# Reshaping a nanobody against a LytTR domain

An arginine on a strand stands out at this site, offering both a long side chain to lie against and a positive charge to pair with. The target is a LytTR family transcriptional regulator DNA-binding domain-containing protein from Emticicia, possibly just one domain of it. All structures here are modelled, and every change in binding comes from computation, not experiment.

Target: MEANLTIENTLVHVGGRKKLPTRNIINMDADENYTIITMNTGQKIIVATTLKKIEAKVTDFKNFVRVNKSTILNTDYARLHENTFVLPDKRVVEFSRRKWKKFQTTIAQQAS

Starting nanobody: EVQLVESGGGLVQAGGSLRLSCVASGITISGKPMAWYRQPPGNERDWVATILDGGTMYADSVKGRFTVSRDNAKNTLYLQMNSLEPEDTATYYCWDFWNDIWGQGTLVTVSS

The two are predicted to dock like this:
Amino acid sequence: MEANLTIENTLVHVGGRKKLPTRNIINMDADENYTIITMNTGQKIIVATTLKKIEAKVTDFKNFVRVNKSTILNTDYARLHENTFVLPDKRVVEFSRRKWKKFQTTIAQQAS
Amino acid sequence: EVQLVESGGGLVQAGGSLRLSCVASGITISGKPMAWYRQPPGNERDWVATILDGGTMYADSVKGRFTVSRDNAKNTLYLQMNSLEPEDTATYYCWDFWNDIWGQGTLVTVSS
């Protein structure tokens, strides 16, 4: 029997009493005081919670990265290319300078 | 070595349908992000559709007319194109997101 690799997925509170499986989130985009969450089904979920507040809730997950003021993405769905991430629909998200420096420090610590 | 081979392109009248195939070798495509792109004559490649483990995503210009799918047993990605328009004329490419590998392309010409 192939091992039934239990997909242990941690739920994250994203606001409005919604809990979402972290493994199903591709990216999250700021829209004024709302956040638009894109799921791996293509579904978009809108929550009345700022991106900054959601960032605090996902900060302990190694696969979520705040790229700039507008976007958090899940590196399980994003491919790094220089100071950008490419998403599966080939959307390109560029790091702000500050976030890029922070990210480089993080990956240097993980790769060493 | 990963290879992607597209087929099924051809000449079709506006309003017609075609199904493109992309046969993969060197990888198993099941559960992996795979995409279709197209390059209209004299233009850059444009994203068309992506299939993920949990669902599908489409460019606005093709939504409702095109369907991406895969047959895991045949290790083949499909693009069903319905209600074709002359603006859909392009070389269509299959893309392996993680390996950043492209197929050779298959030409679709939609005549008015």

Numbering is sequential along each chain, not by an antibody scheme. The nanobody's CDR3 gathers around that arginine, target R79, while CDR2 meets the target's loop residues N40 and P88, and the framework touches target D89 and K90. Each step swaps nanobody residues in the parent, meaning the best design so far.

## Step 1: P33→I

P33, in CDR1, has no steady contact with the target. With isoleucine, predicted binding is improved, and this becomes the parent. I33 rests against target Y77 and P88, probably adding enough nonpolar contact to offset nanobody W98 losing target D76.

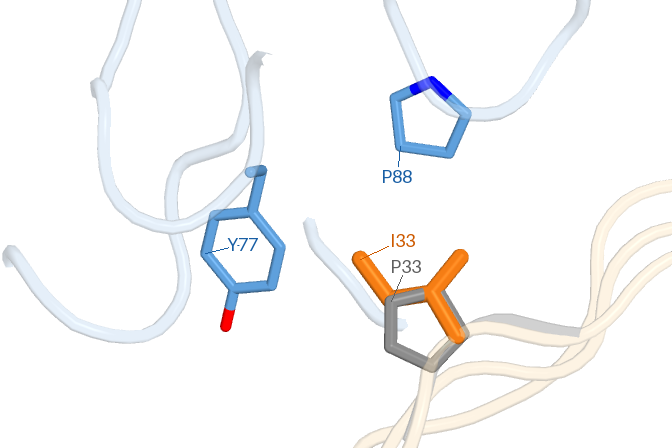
P33→I beside target Y77 and P88, with the old side chain gray, the new one orange and target residues blue. Throughout, dashed lines are the polar contacts of just the one model drawn; the text follows the consensus of the predictions, so the two can differ.

## Step 2: F97→Y

F97, in CDR3, nestles among target Y77, A78, R79, V86, L87 and P88, and its backbone hydrogen-bonds to R79. Tyrosine scores far below the parent, with no reliable pose. Only a hydroxyl is added, which suggests this largely nonpolar pocket lacks room or a partner for it.

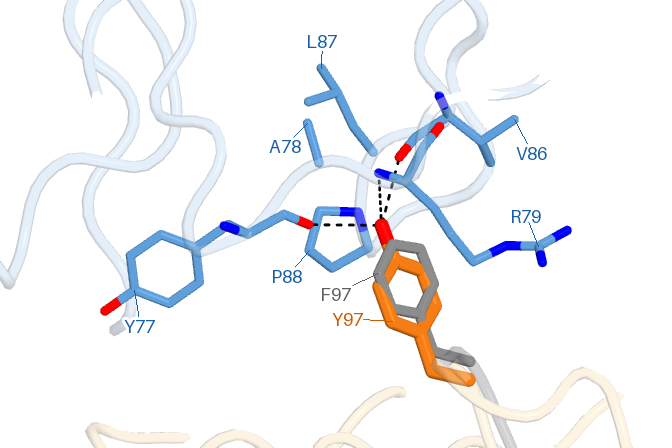
F97→Y with target Y77, A78, R79, V86, L87 and P88.

## Step 3: G55→W/D100→R

G55, in CDR2, makes a backbone-to-backbone hydrogen bond with target N40, and CDR3's D100 forms a salt bridge with target R79. The predicted effect is strongly negative, and the model cannot place the nanobody with confidence. Charge repulsion at R79 or crowding near N40 could be responsible.

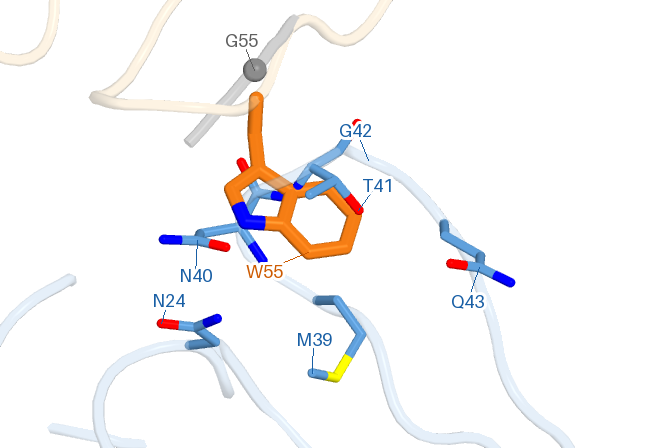
G55→W laid onto the parent's pose, near target M39, N40, T41 and G42.

## Step 4: M57→H/F97→D

M57, in CDR2, lies against target D89, and F97 fills the pocket. The pair is predicted to diminish binding sharply, leaving no dependable pose. Burying a carboxylate beside target V86 and L87 is probably costly, though histidine's share is unknown.

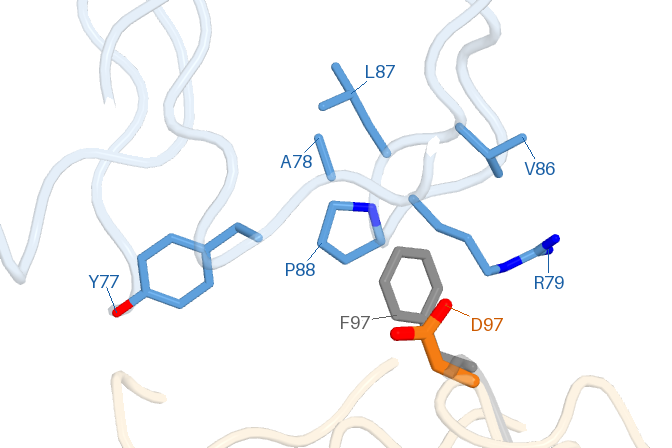
F97→D laid onto the parent's pose, among target R79, V86, L87 and P88.

## Step 5: G55→L/F97→Q

These swaps alter the glycine bonded to target N40 and the ring in the pocket. Predicted binding is greatly reduced, and placement is uncertain. Glutamine is a polar, flexible substitute for phenylalanine, and leucine may not suit the backbone shape glycine allows.

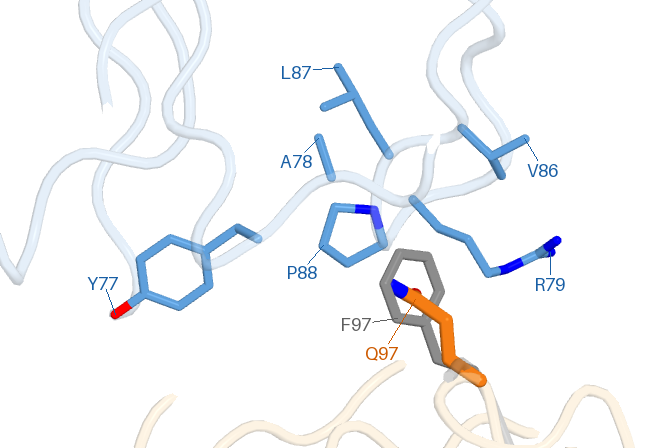
F97→Q laid onto the parent's pose, among target R79, V86, L87 and P88.

## Step 6: I33→R/L52→M

In this parent, I33 and CDR2's L52 both touch target Y77 and P88. The variant scores well below it and finds no convincing pose. Flexible side chains, one of them charged, may cover this patch less well than compact, branched ones.

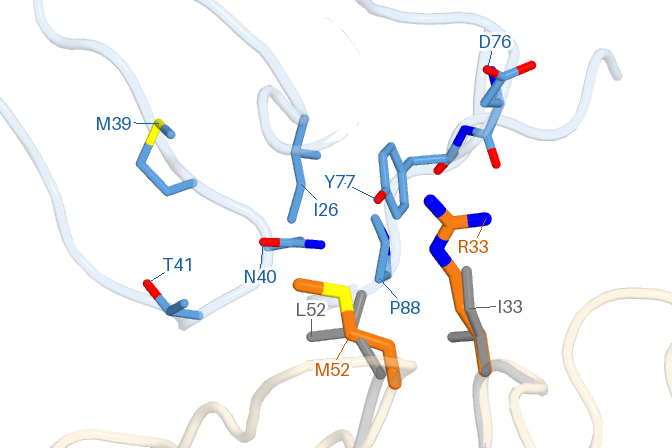
I33→R/L52→M laid onto the parent's pose, near target I26, N40, Y77 and P88.

## Step 7: G54→Y/W98→F

G54, in CDR2, only grazes target N40 and T41, while CDR3's W98 contacts target A78 and R79. The combination is predicted to be beneficial and is carried forward.

Y54 leans on target N40, and F98 adds target Y77 to the tryptophan's contacts. Nanobody L52 also reaches target I26, and nanobody D53 settles against Y77. A closer fit across both loops is plausible, but neither swap can be credited alone.

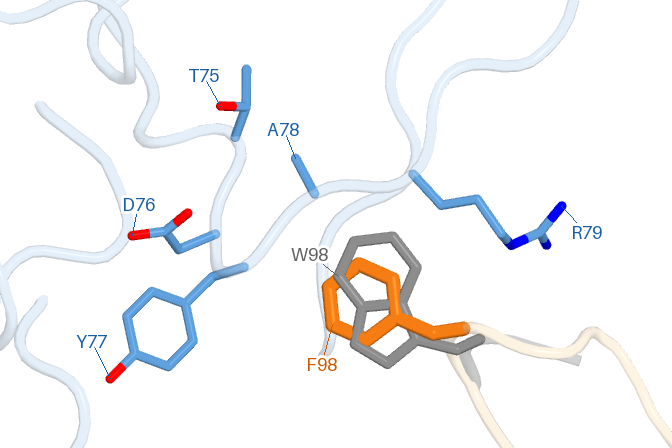
W98→F beside target Y77, A78 and R79.

## Step 8: L52→T/D53→N

L52 now touches target I26, N40 and P88, and its CDR2 neighbor D53 hydrogen-bonds to target N40 and Y77. The swaps are predicted to be highly deleterious, with no trustworthy pose. Threonine has less nonpolar reach, and asparagine replaces an accepting oxygen with a donor. Either could unsettle the loop.

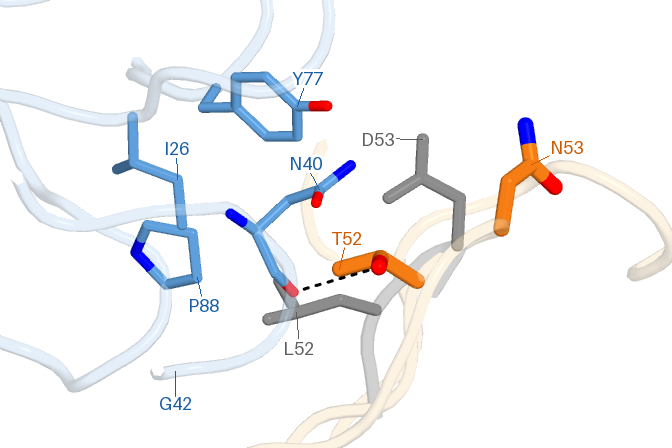
L52→T/D53→N near target I26, N40, Y77 and P88.

## Step 9: I33→L/D53→M

I33 and D53 both contact target Y77, with D53 also bonding to target N40. Predicted binding is severely reduced, and no clear pose emerges. Methionine cannot reproduce aspartate's hydrogen bonds, although leucine's different branching may matter too.

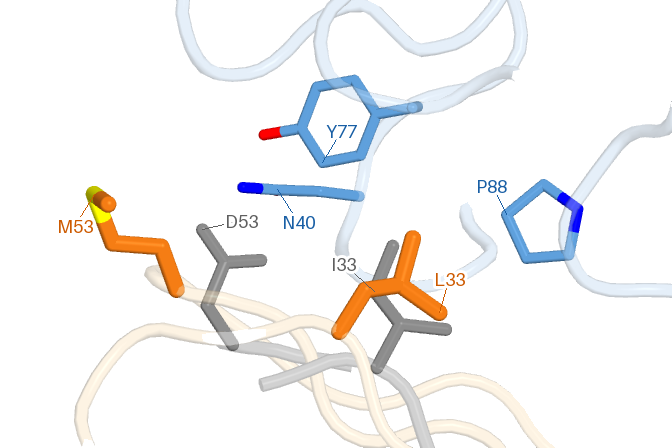
I33→L/D53→M near target N40, Y77 and P88.

## Step 10: I33→W

I33 covers target Y77 and P88. Tryptophan here scores far below the parent, without a reliable pose. The indole is probably too bulky for a space that suits isoleucine.

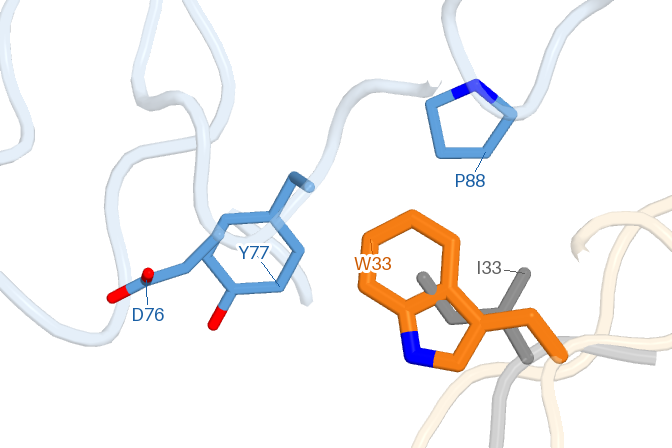
I33→W near target D76, Y77 and P88.

## Step 11: L52→K/F98→W

L52 sits against target I26, N40 and P88, and F98 against target Y77, A78 and R79. The predicted effect is large and negative, and the pose is unresolved. Since earlier parents accommodate W98, lysine's charge on a mostly nonpolar patch is the likelier cause.

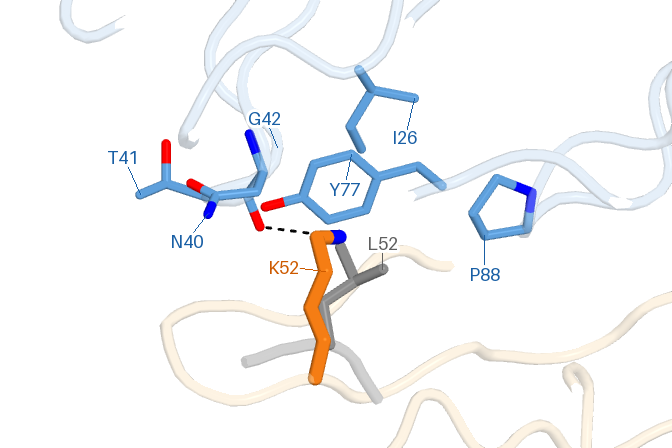
L52→K near target I26, N40, Y77 and P88.

## Step 12: Y54→T/D100→Y

Y54 leans on target N40, and D100 pairs with target R79. Together the swaps are predicted to diminish binding substantially.

T54 gains hydrogen bonds to N40, including its backbone, and Y100 hydrogen-bonds to R79. However, the salt bridge is gone, and nanobody L52 loses target I26, N40 and P88. The new bonds apparently cannot make up for those losses.

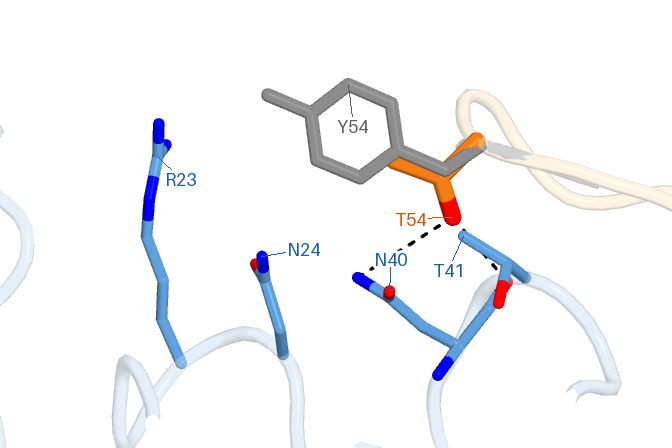
Y54→T near target N24, N40 and T41.

## Step 13: G55→S/F98→Y

G55 holds the backbone of target N40, and F98 lies along target Y77, A78 and R79. The variant scores far below the parent and cannot be placed confidently. Even serine may strain a glycine turn, or the added hydroxyl at 98 may fit poorly.

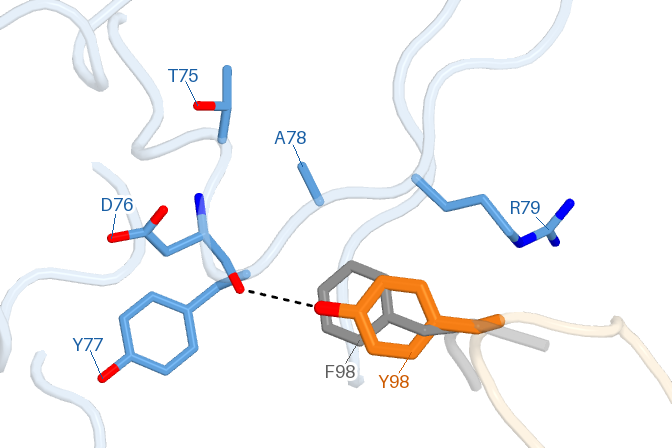
F98→Y beside target Y77, A78 and R79.

## Step 14: L52→V/F97→Q

L52 and F97 both touch target P88, from CDR2 and the pocket respectively. Predicted binding is much reduced.

The nanobody adopts a different pose, with V52 on target Y34. Q97 contacts target K18, I45 and I46, hydrogen-bonding to K18 and to the backbone of I46. These contacts probably reflect loss of the original anchoring more than a useful alternative site.

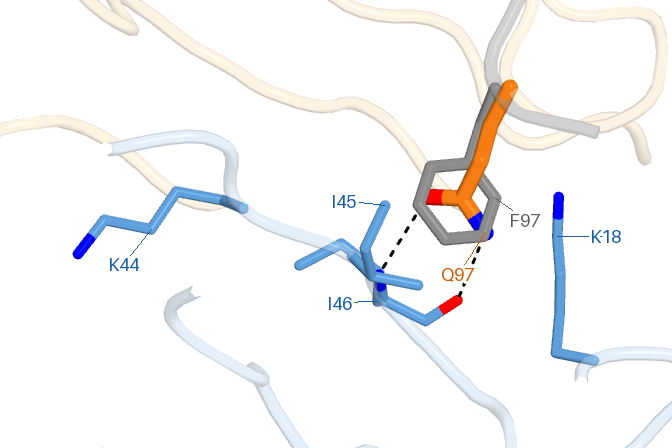
F97→Q with the parent laid onto the new pose, near target K18, I45 and I46.

## Step 15: G55→I/F98→V

G55 bonds to target N40, and F98 reaches target Y77, A78 and R79. This pairing is predicted to be strongly deleterious and yields no credible pose. Isoleucine restricts the backbone where glycine leaves it free, and valine may be too short at 98.

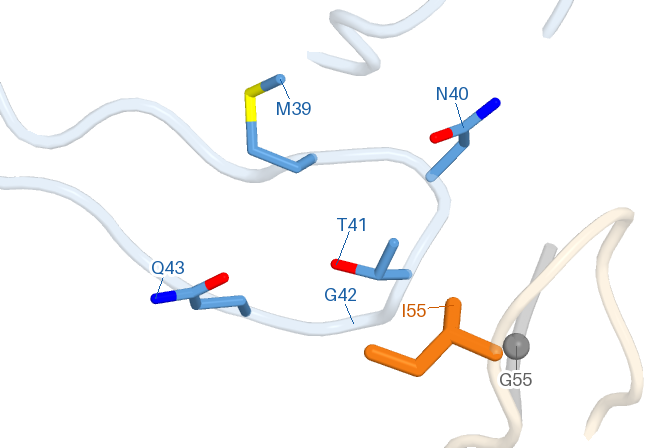
G55→I laid onto the parent's pose, near target M39, N40, T41 and G42.

## Step 16: D53→S

D53 hydrogen-bonds to target N40 and Y77. With serine alone, the predicted effect is sharply negative and the placement unreliable. A short, neutral hydroxyl probably cannot link both partners as the carboxylate does.

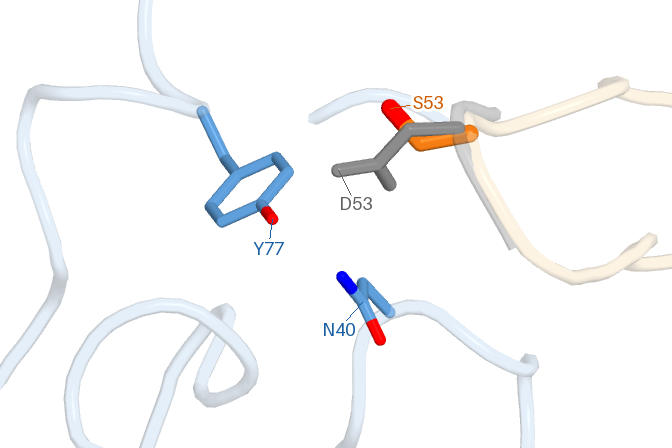
D53→S with target N40 and Y77.

## Step 17: F97→P

F97 engages the pocket with its ring and target R79 with its backbone. Proline scores far below the parent, and no firm pose is found. It likely leaves the pocket underfilled, and its constrained backbone may disrupt the hydrogen bond.

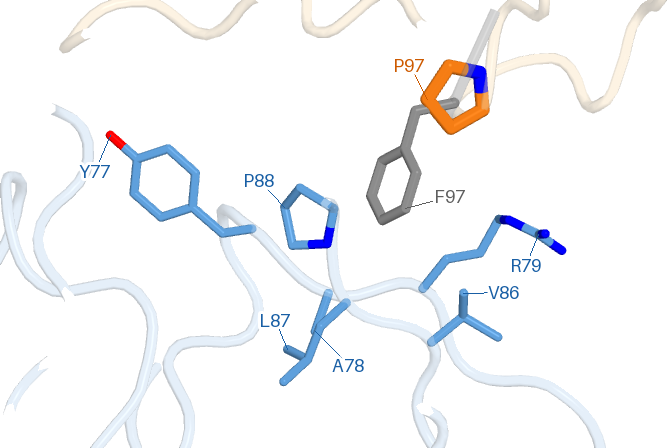
F97→P laid onto the parent's pose, among target R79, V86, L87 and P88.

## Step 18: Y54→F/F98→V

Y54 contacts target N40, and F98 contacts target Y77, A78 and R79. Predicted binding is markedly reduced.

F54 merely brushes target N24, N40 and T41, V98 hardly reaches R79, and nanobody D53 no longer rests against Y77. Both loops seem to loosen, though the swaps' separate effects are unknown.

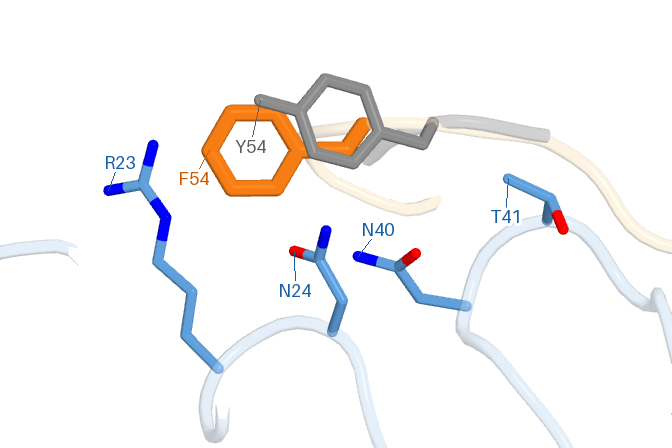
Y54→F near target N24, N40 and T41.

## Step 19: Y54→Q/F98→M

The same positions change, Y54 at target N40 and F98 along target Y77, A78 and R79. These swaps are predicted to boost binding, and both are kept.

Q54 lies against N40 and target T41, a polar loop that may suit its amide. M98 retains only A78, while nanobody W95 gains R79. Nanobody D53 and F97 both stop packing against Y77, although D53 keeps its hydrogen bond. With gains and losses mixed, the contacts do not fully explain the result.

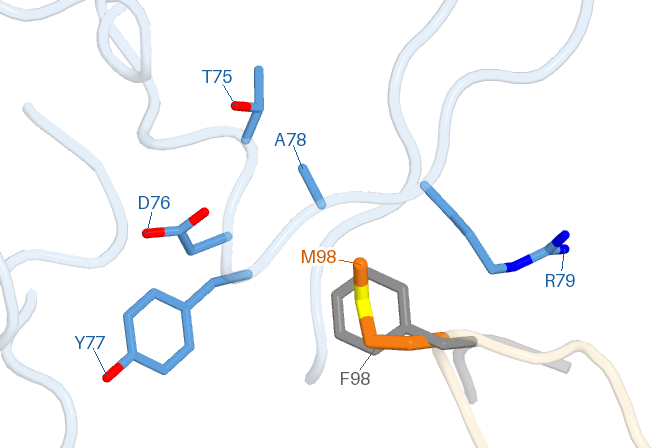
F98→M near target Y77, A78 and R79.

## What this target wants

The best design carries P33→I/G54→Q/W98→M and scores far above the start, with moderate confidence in its modelled interface.

Final nanobody: EVQLVESGGGLVQAGGSLRLSCVASGITISGKIMAWYRQPPGNERDWVATILDQGTMYADSVKGRFTVSRDNAKNTLYLQMNSLEPEDTATYYCWDFMNDIWGQGTLVTVSS

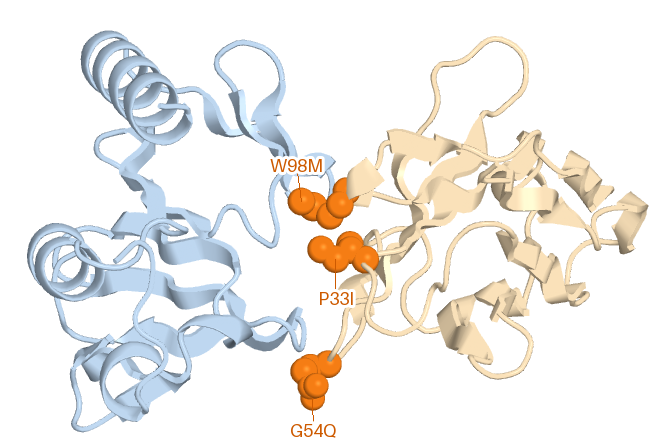
The final complex, with the target pale blue, the nanobody pale orange and side chains that differ from the start as orange spheres.

The predictions favor a nonpolar core: nanobody F97 in the pocket by target V86, L87 and P88, I33 on target Y77, and L52 spanning target I26, Y77 and P88. Around it, they favor D53 bonding to target N40 and Y77, and D100 pairing with target R79. Nanobody T50 bonds to P88's backbone, and the framework's D46 pairs with target K90, though neither is varied.

Nanobody positions 54 and 98 look more adaptable. The best pairing is a long polar side chain at 54 with a flexible nonpolar one at 98.

The predictions argue against a hydroxyl or proline at 97, tryptophan at 33 and serine at 53. They also favor keeping G55, L52 and D100 and keeping charge out of the core, though that evidence comes only from paired swaps.